# Side-chain replacements in a nanobody against an Oxalobacter DUF3168 protein

The target is a DUF3168 domain-containing protein from Oxalobacter.

Target sequence: MSLQSEFETLVGASCDNRVYPNVAPAEAEKPYLTYFRASSVPATLDMDSEEVIQLFNTVLQVDACAATYTEAVNLAHDVRMKLREWERQNKVRQEKDLYEVETGLHHVVCEISVWHP

Starting nanobody, numbered sequentially along the chain, as is the target: QVQLVETGGGLVQPGGSLRLSCAASGFIDINPPMGWARQVPGKGLEWVSYILYKGLTDYQDSVKGRFTISRDNAKSTVYLQMNSLKPEDTAVYYCATVEFDFDYNKPTPSWGQGTQVTVSS

Folding the sequences together gives this model.
Amino acid sequence: MSLQSEFETLVGASCDNRVYPNVAPAEAEKPYLTYFRASSVPATLDMDSEEVIQLFNTVLQVDACAATYTEAVNLAHDVRMKLREWERQNKVRQEKDLYEVETGLHHVVCEISVWHP
Amino acid sequence: QVQLVETGGGLVQPGGSLRLSCAASGFIDINPPMGWARQVPGKGLEWVSYILYKGLTDYQDSVKGRFTISRDNAKSTVYLQMNSLKPEDTAVYYCATVEFDFDYNKPTPSWGQGTQVTVSS
């Protein structure tokens, strides 16, 4: 199972499985989550030029998007609760608020670091 | 600076058991991934097992069912219980960990000094 599919499965219940990679459909019901991989860096342990352990640290950017600020904050909170239960070691690096004028949506944006193979 | 200290190596007969311990100190962040690798004579270095902070584990196929990795997060210590040891398990066993430096977007690995495990009649 890919990291992306695992993440979608983890947080799906928070928003009736409205979890979209990169961009939501134009007619998506609110609230919803979008996410993308902001980086993925191999953390290979080498000794004497031999590759030993290959793990990745991947940063996902996750947007909790909603018509009201309170809904966006509540969705982001639910995501953080799911992350605490996730078997993958992870850390929320930061959260910030954005307002998208063209769509009228509030965003709570989370950057999440995840360790995975 | 992260420091890793392995203990528990030694000489054991085939079919025997050993328990390795690795005490860690100096982590900048919450307990990073930890694991074990071994230097097998004539074969180079190979991974054995790793364990994540919340207990997710994985093992090399040749040790599955015989070796069990665990960690005590309060003590920053990882253990490797090795059962049903075979002569091919003879190696120097190294504790390893990797922290991630978000400022430079790169991993920062650390290794212990190693502990010898010898399985022989």
């Amino acid at each position: 199972m890919s990291l992306q599919s695992e993440f979608e499965t983890l947080v799906g219940a928070s928003c009736d499985n409205r979890v979209y990679p990169n961009v939501a459909p134009a007619e998506a019901e609110k609230p919803y989550l979008t996410y993308f991989r902001a980086s993925s860096v191999p953390a290979t342990l080498d000794m004497d030029s031999e590759e030993v352990i290959q793990l990745f640290n991947t940063v996902l950017q996750v947007d909790a998007c909603a018509a009201t600020y309170t809904e966006a904050v509540n969705l982001a909170h639910d995501v953080r609760m799911k992350l605490r239960e996730w078997e993958r070691q992870n850390k929320v690096r930061q959260e910030k608020d954005l307002y998208e004028v063209e769509t009228g949506l509030h965003h709570v944006v989370c950057e999440i670091s995840v360790w995975h193979p | 600076q992260v420091q890793l200290v392995e203990t528990g190596g030694g000489l054991v007969q085939p079919g025997g058991s050993l328990r390795l311990s690795c005490a860690a100190s100096g982590f900048i962040d919450i307990n990073p991934p930890m694991g074990w690798a071994r230097q097998v004579p004539g074969k180079g270095l190979e991974w054995v097992s790793y364990i994540l902070y919340k207990g997710l584990t994985d093992y090399q196929d040749s040790v599955k069912g015989r070796f069990t990795i665990s960690r005590d997060n309060a003590k920053s210590t990882v253990y490797l219980q090795m059962n049903s040891l075979k002569p091919e398990d003879t190696a120097v066993y190294y504790c390893a960990t990797v922290e991630f430096d978000f400022d430079y977007n790169k991993p920062t690995p650390s290794w212990g000094q190693g502990t010898q495990v010898t399985v022989s009649s």

All structures and effects here are computed, with outcomes drawn from interface scores rather than experiments.

## Step 1: Position 30

The first replacement is isoleucine 30 to serine, in the binder's CDR1 loop, where the isoleucine only grazes the target's Gln89. The variant is level with the starting design by the score. Ser30 makes no lasting contact, while the binder's Trp47 picks up the target's Ile53. Position 30 seems to contribute little, and the starting design is kept.

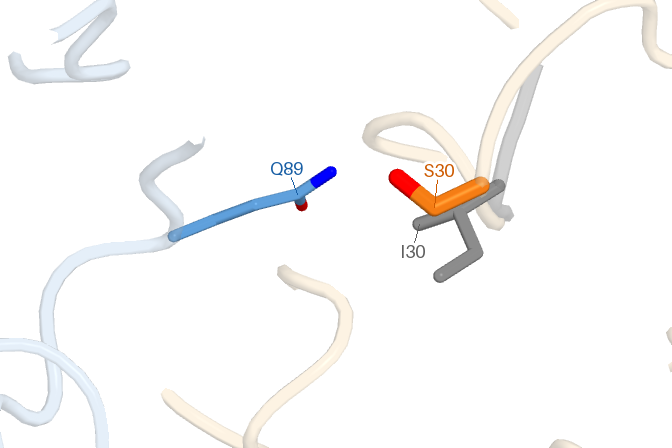
Isoleucine 30 to serine near Gln89, with the old side chain in gray, the new one in orange and the target in blue. Only one of the repeated predictions is pictured each time, with dashes for its possible hydrogen bonds; the text follows the consensus of the predictions, so the two can differ.

## Step 2: Positions 98 and 102

Two replacements come together in CDR3: valine 98 to isoleucine and phenylalanine 102 to tyrosine. Val98 rests against the target's Ala43 and Trp115, and Phe102 against its Arg93 and Ser113.

The pair is superior by the score and is carried forward. Both positions keep their partners. The longer Ile98 also reaches the target's Leu45, and Tyr102 adds a backbone hydrogen bond with Arg93. Either could help, and this step cannot separate them.

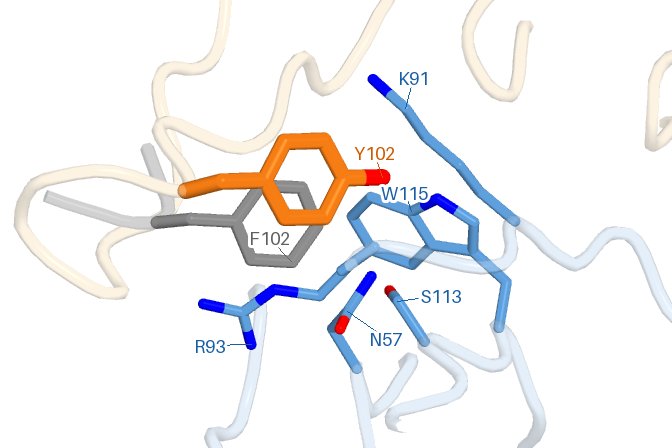
Phenylalanine 102 to tyrosine, with the target's Asn57, Lys91, Arg93, Ser113 and Trp115.

## Step 3: Position 52

In CDR2, Leu52 leans on the target's Gln89. Changing leucine 52 to phenylalanine gives a design superior by the score, which becomes the best design so far. The ring lies against the target's Leu55, Trp115, His116 and Pro117, while the binder's Lys54 now touches Gln89. A broad nonpolar side chain probably gains by covering this largely hydrophobic patch.

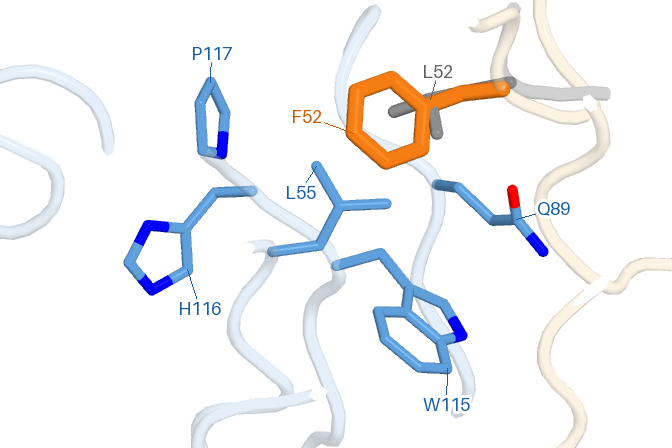
Leucine 52 to phenylalanine among the target's Leu55, Gln89, Trp115, His116 and Pro117.

## Step 4: Position 33

Next comes proline 33 to valine in CDR1, where the proline touches the target's Leu55 and Trp115. By the score, valine is superior, and it is retained. Val33 touches only Trp115, so the contacts do not explain the gain. Releasing proline's restraint on the backbone may let the loop settle more comfortably.

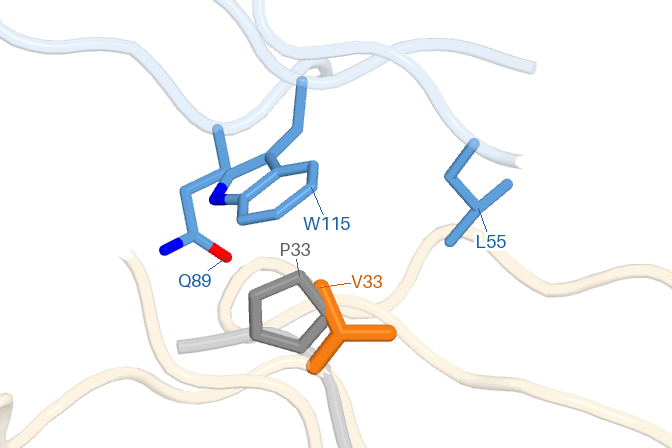
Proline 33 to valine, with the target's Leu55, Gln89 and Trp115.

## Step 5: Position 98

In the best design so far, Ile98 of CDR3 sits against the target's Leu45. The replacement is isoleucine 98 to proline.

The result is far inferior by the score, and isoleucine stays. No reliable binding arrangement is predicted, so there are no new contacts to read. Proline lacks a backbone NH and restricts the chain's angles, which may distort the base of CDR3.

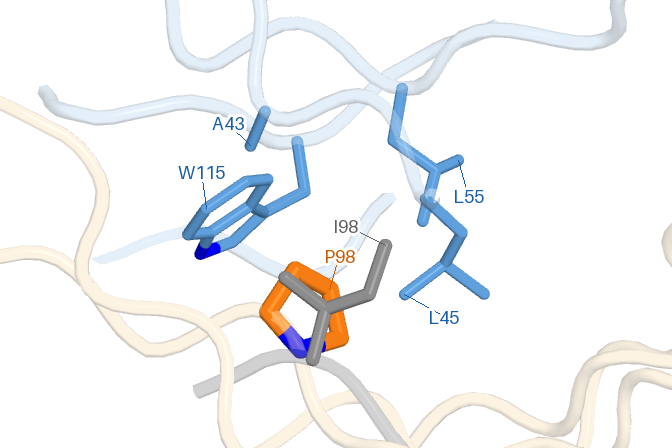
Isoleucine 98 to proline, with the target's Ala43, Leu45, Leu55 and Trp115.

## Step 6: Position 56

Leu56 in CDR2 lies along Glu87 and Arg88 in a target loop. Replacing leucine 56 with glutamine proves inferior by the score, so leucine remains. Gln56 keeps Glu87 but loses Arg88. Charged residues have nonpolar stretches in their side chains, and leucine may fit against these better than a polar amide does.

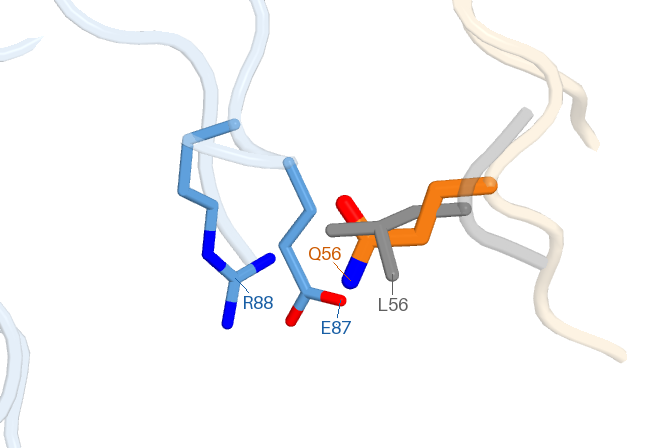
Leucine 56 to glutamine beside the target's Glu87 and Arg88.

## Step 7: Positions 50 and 98

This step combines tyrosine 50 to valine in CDR2 with isoleucine 98 to glutamate in CDR3. Tyr50 covers the target's Ile53 and Leu55, and Ile98 meets its Leu45.

The combination is inferior by the score and is dropped. Val50 retains only Leu55, and Glu98 lies against Trp115. New contacts elsewhere, including the binder's Trp47 with the target's Leu55, do not compensate. The cost could come from shrinking position 50, from placing a charge among nonpolar residues, or from both.

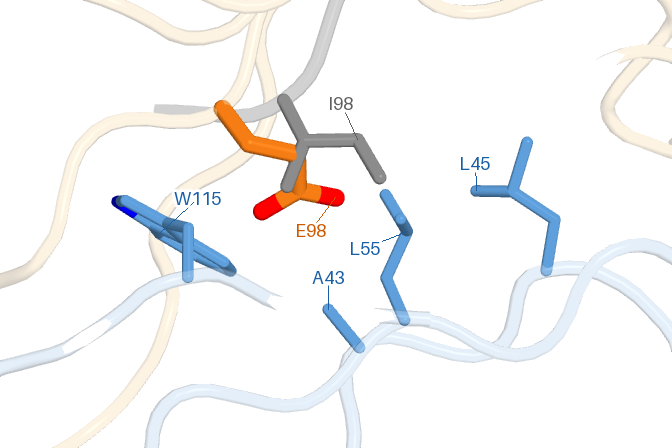
Isoleucine 98 to glutamate, with the target's Ala43, Leu45, Leu55 and Trp115.

## Step 8: Position 98

Here the replacement is isoleucine 98 to phenylalanine, again starting from the contact with the target's Leu45. The score rates this variant inferior, and isoleucine is kept.

Phe98 spreads across the target's Ala43, Ile53, Leu55 and Trp115. Its neighbours adjust: the binder's Tyr50 trades Ile53 for Gln54, and its Trp111 hydrogen-bonds to the backbone of the target's Leu45. The ring may be crowding the site, and wider contact need not mean a better fit.

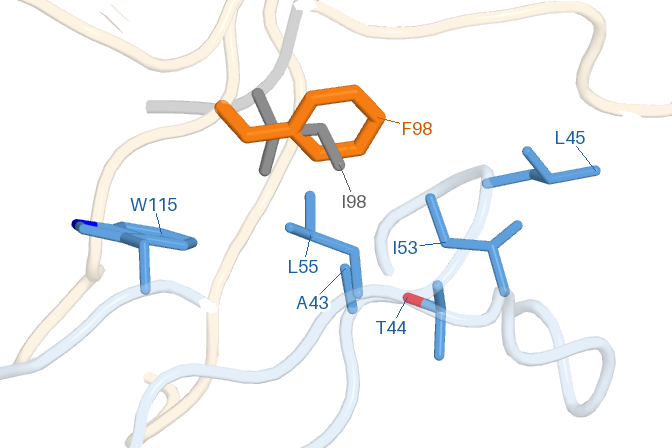
Isoleucine 98 to phenylalanine among the target's Ala43, Thr44, Leu45, Ile53, Leu55 and Trp115.

## Step 9: Position 56

Leucine 56 to phenylalanine puts a ring where the binder meets the target's Glu87 and Arg88. This design is far inferior by the score and is set aside. Like glutamine, Phe56 holds Glu87 and loses Arg88, while the binder's Phe52 gains Gln89. Since both a polar and an aromatic replacement fall short, leucine's shape probably matters, although the contacts do not explain the size of this loss.

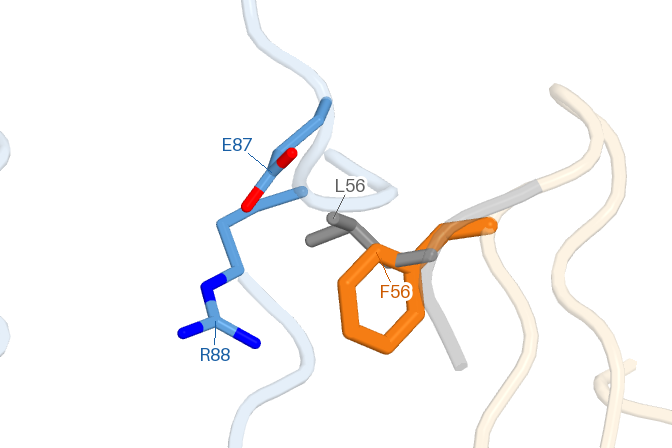
Leucine 56 to phenylalanine beside the target's Glu87 and Arg88.

## Step 10: Position 107

Pro107 in CDR3 touches the target's Ala43. With proline 107 to methionine, the design is inferior by the score, so proline stays.

Met107 extends over the target's Val41, Pro42, Ala43, Phe56, Asn57 and Trp115. Elsewhere, the binder's Tyr102 gains a backbone hydrogen bond with Arg93, and its Tyr53 stops resting against Gln89. The long, flexible side chain may nudge the binder out of its preferred seating.

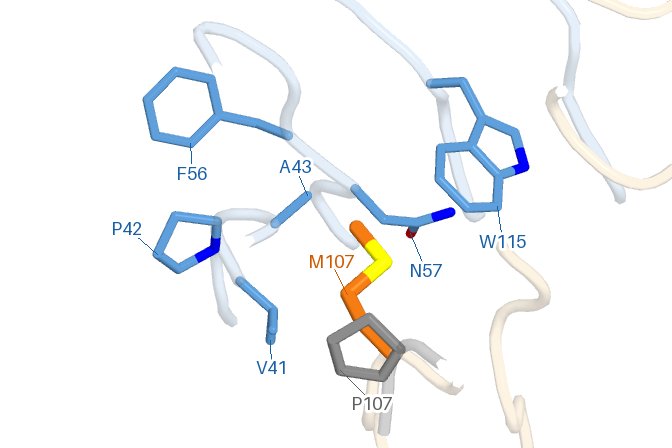
Proline 107 to methionine, with the target's Val41, Pro42, Ala43, Phe56, Asn57 and Trp115.

## Step 11: Position 102

Tyrosine 102 to phenylalanine restores the starting residue at a CDR3 position that now touches the target's Lys91 and Ser113. By the score the reversal is inferior, and tyrosine is retained.

Phe102 keeps both partners and adds Arg93, so lost contact is not the explanation. The hydroxyl may simply suit these polar surroundings. This isolated change suggests that tyrosine contributed to the gain in step 2.

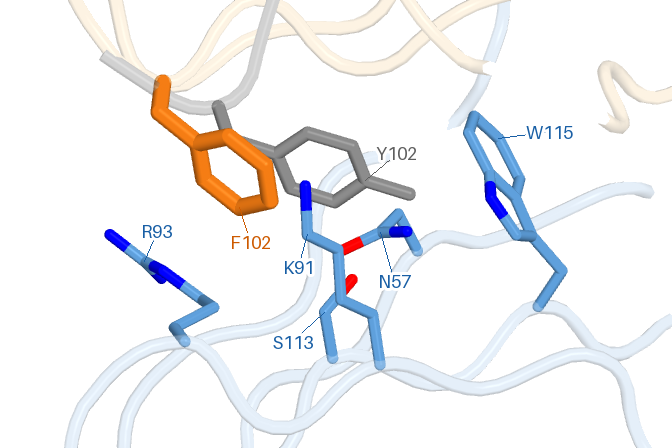
Tyrosine 102 to phenylalanine, with the target's Asn57, Lys91, Arg93, Ser113 and Trp115.

## Step 12: Positions 31 and 54

The replacements are asparagine 31 to glutamine in CDR1 and lysine 54 to serine in CDR2. Asn31 makes a backbone hydrogen bond with the target's Gln89. Lys54 touches Glu87 and hydrogen-bonds to the backbone of Leu83, Arg84 and Trp86, where a target helix ends.

Together they are inferior by the score, and neither is kept. Gln31 preserves its bond, but Ser54 merely brushes Glu87 and Gln89. Lysine's positive tip suits the exposed carbonyls at a helix end, which serine is probably too short to reach. That is the likelier cause, though the pairing leaves it unproven.

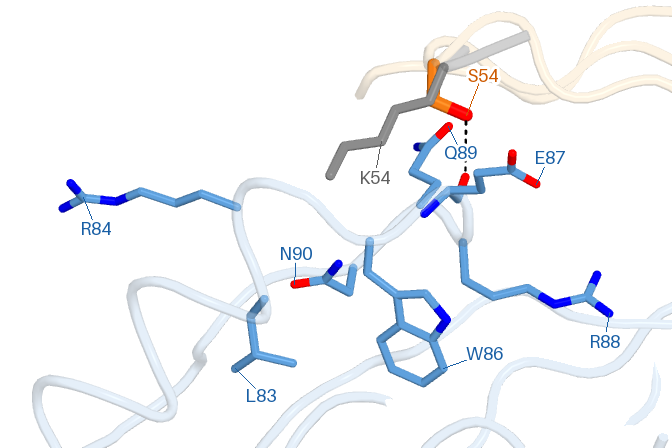
Lysine 54 to serine beside the target's stretch from Leu83 to Asn90, including Arg84, Trp86 and Glu87.

## Step 13: Positions 50 and 107

Tyrosine 50 to methionine is paired with proline 107 to glutamate. Tyr50 lies over the target's Ile53 and Leu55, and Pro107 meets its Ala43.

The outcome is far inferior by the score, leaving the best design so far unchanged. The complex cannot be modelled with confidence. A carboxylate near a nonpolar surface is a plausible problem, but its effect cannot be separated from that of methionine.

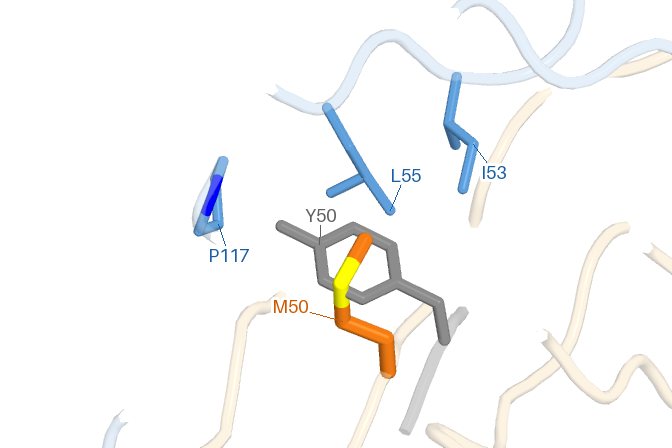
Tyrosine 50 to methionine, with the target's Ile53, Leu55 and Pro117.

## Step 14: Positions 58 and 109

This step joins aspartate 58 to glutamate in CDR2 with proline 109 to isoleucine in CDR3. Asp58 has no stable partner on the target, while Pro109 touches the target's Leu45.

The score finds the pair superior, and both are carried forward. Glu58 reaches the target's Pro117, Ile109 only skims Thr44, and the binder's Ile98 gains Leu55. Glutamate's extra reach or a freer CDR3 backbone could be responsible.

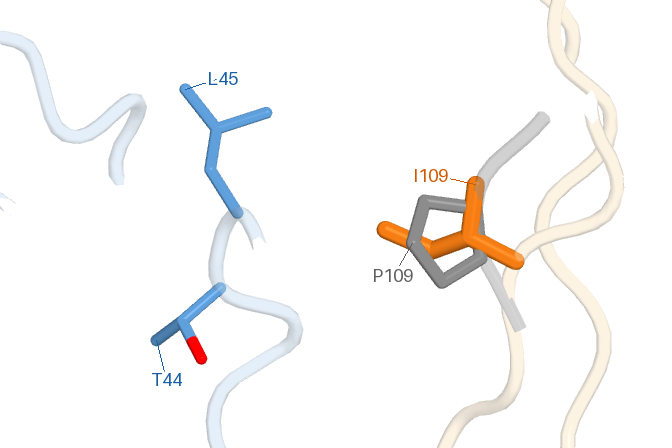
Proline 109 to isoleucine near the target's Thr44 and Leu45.

## Step 15: Position 31

Asn31 in CDR1 has a backbone hydrogen bond with the target's Gln89. Asparagine 31 to tyrosine yields a design inferior by the score, so asparagine remains. The bond survives, as it did with glutamine, while the binder's Pro107 loses the target's Pro42. The ring gains no new partner, and the contacts offer no clear cause for the decline.

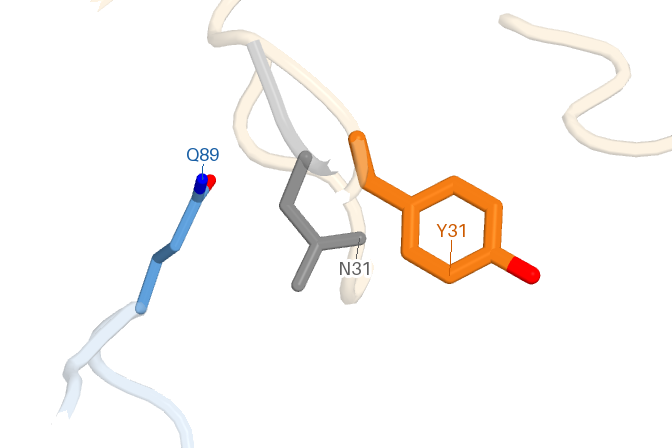
Asparagine 31 to tyrosine beside the target's Gln89.

## Step 16: Position 107

Pro107 in CDR3 now touches the target's Val41, Pro42, Ala43 and Trp115. The replacement proline 107 to valine is superior by the score and enters the best design so far.

Val107 keeps all of these except Pro42. The binder's Phe100 gains Val41 and Val59, and its Trp47 hydrogen-bonds to the backbone of Ala43, although its Phe52 loses Pro117. Compact valine may let its neighbours settle against the target in a way the longer methionine does not.

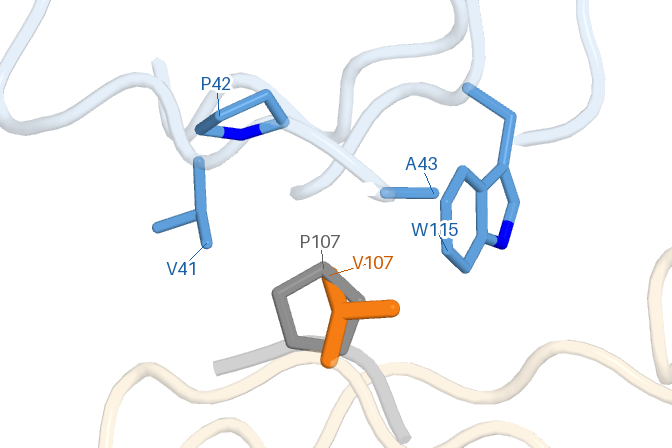
Proline 107 to valine, with the target's Val41, Pro42, Ala43 and Trp115.

## Step 17: Position 50

Tyr50 in CDR2 lies along the target's Ile53, Gln54 and Leu55 and hydrogen-bonds to the backbone of Gln54. After tyrosine 50 to isoleucine, the design is about equal by the score, and tyrosine stays.

Ile50 touches only Leu55. The binder's Glu58 takes up Ile53, and its Phe52 loses His116. The ring and its hydrogen bond thus appear dispensable, which cautions against blaming the loss of tyrosine alone in steps 7 and 13.

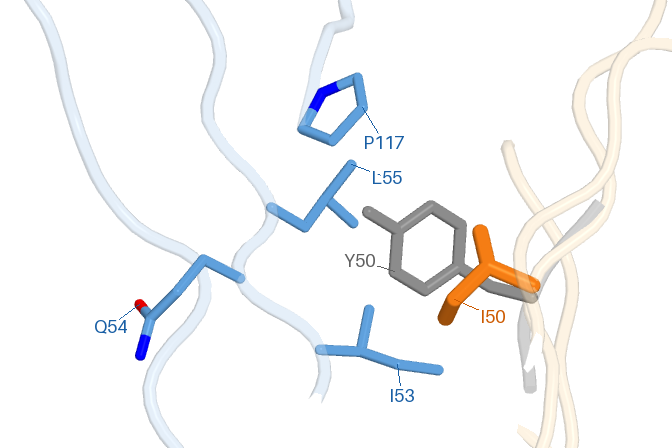
Tyrosine 50 to isoleucine, with the target's Ile53, Gln54, Leu55 and Pro117.

## Step 18: Positions 99 and 102

In CDR3, glutamate 99 to phenylalanine accompanies tyrosine 102 to arginine. Glu99 has only glancing contact with the target's Trp115. Tyr102 rests against Val59, Arg93 and Glu111 and hydrogen-bonds to Glu111.

This variant is inferior by the score and is not kept. Phe99 still only grazes Trp115. Arg102 loses Val59 and Glu111 and brings its positive charge close to Arg93, while the binder's Phe100 also loses Val59. Repulsion and the missing hydrogen bond are likely causes, though position 99 may share the blame.

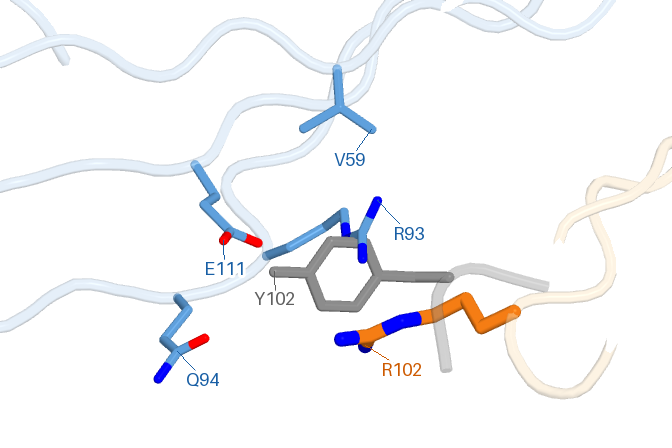
Tyrosine 102 to arginine among the target's Val59, Arg93, Gln94 and Glu111.

## The resulting design

The overall best is the design from step 16, which is far superior to the start by the score and has a confidently predicted interface. It carries Val33, Phe52, Glu58, Ile98, Tyr102, Val107 and Ile109.

Final sequence: QVQLVETGGGLVQPGGSLRLSCAASGFIDINPVMGWARQVPGKGLEWVSYIFYKGLTEYQDSVKGRFTISRDNAKSTVYLQMNSLKPEDTAVYYCATIEFDYDYNKVTISWGQGTQVTVSS

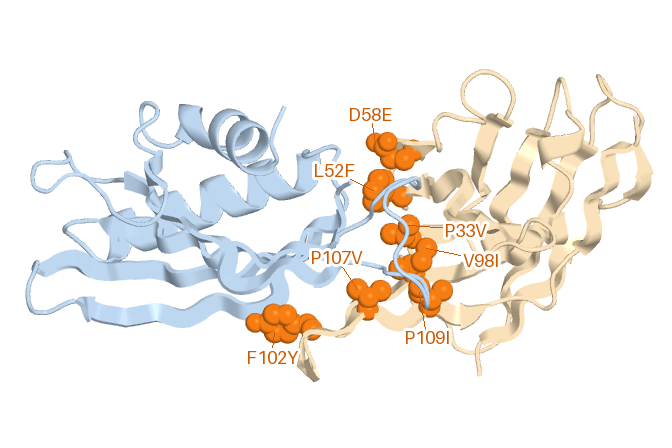
The final complex, with the target in pale blue, the binder in pale orange and the side chains that differ from the start as orange spheres.

## What this target wants from a binder

The predictions favor well-fitted nonpolar side chains around the target's Trp115 and neighbouring Val41, Ala43 and Leu55. The binder supplies these through Val33, Phe52, Ile98, Phe100 and Val107. An aromatic ring suits position 52, whereas branched aliphatic residues suit 33, 98 and 107. Position 50 accepts tyrosine or isoleucine, and Glu58 and Ile109 are favored as a pair.

Around this core, the models favor tyrosine at 102, near the target's Arg93 and Glu111, and leucine at 56, against Glu87 and Arg88. They also support keeping Asn31 beside Gln89 and probably Lys54 at the helix end.

The predictions argue against proline or phenylalanine at 98, methionine at 107, glutamine or phenylalanine at 56, and tyrosine at 31. Less certainly, because these come from paired replacements, they disfavor negative charge at 98 or 107 and positive charge at 102.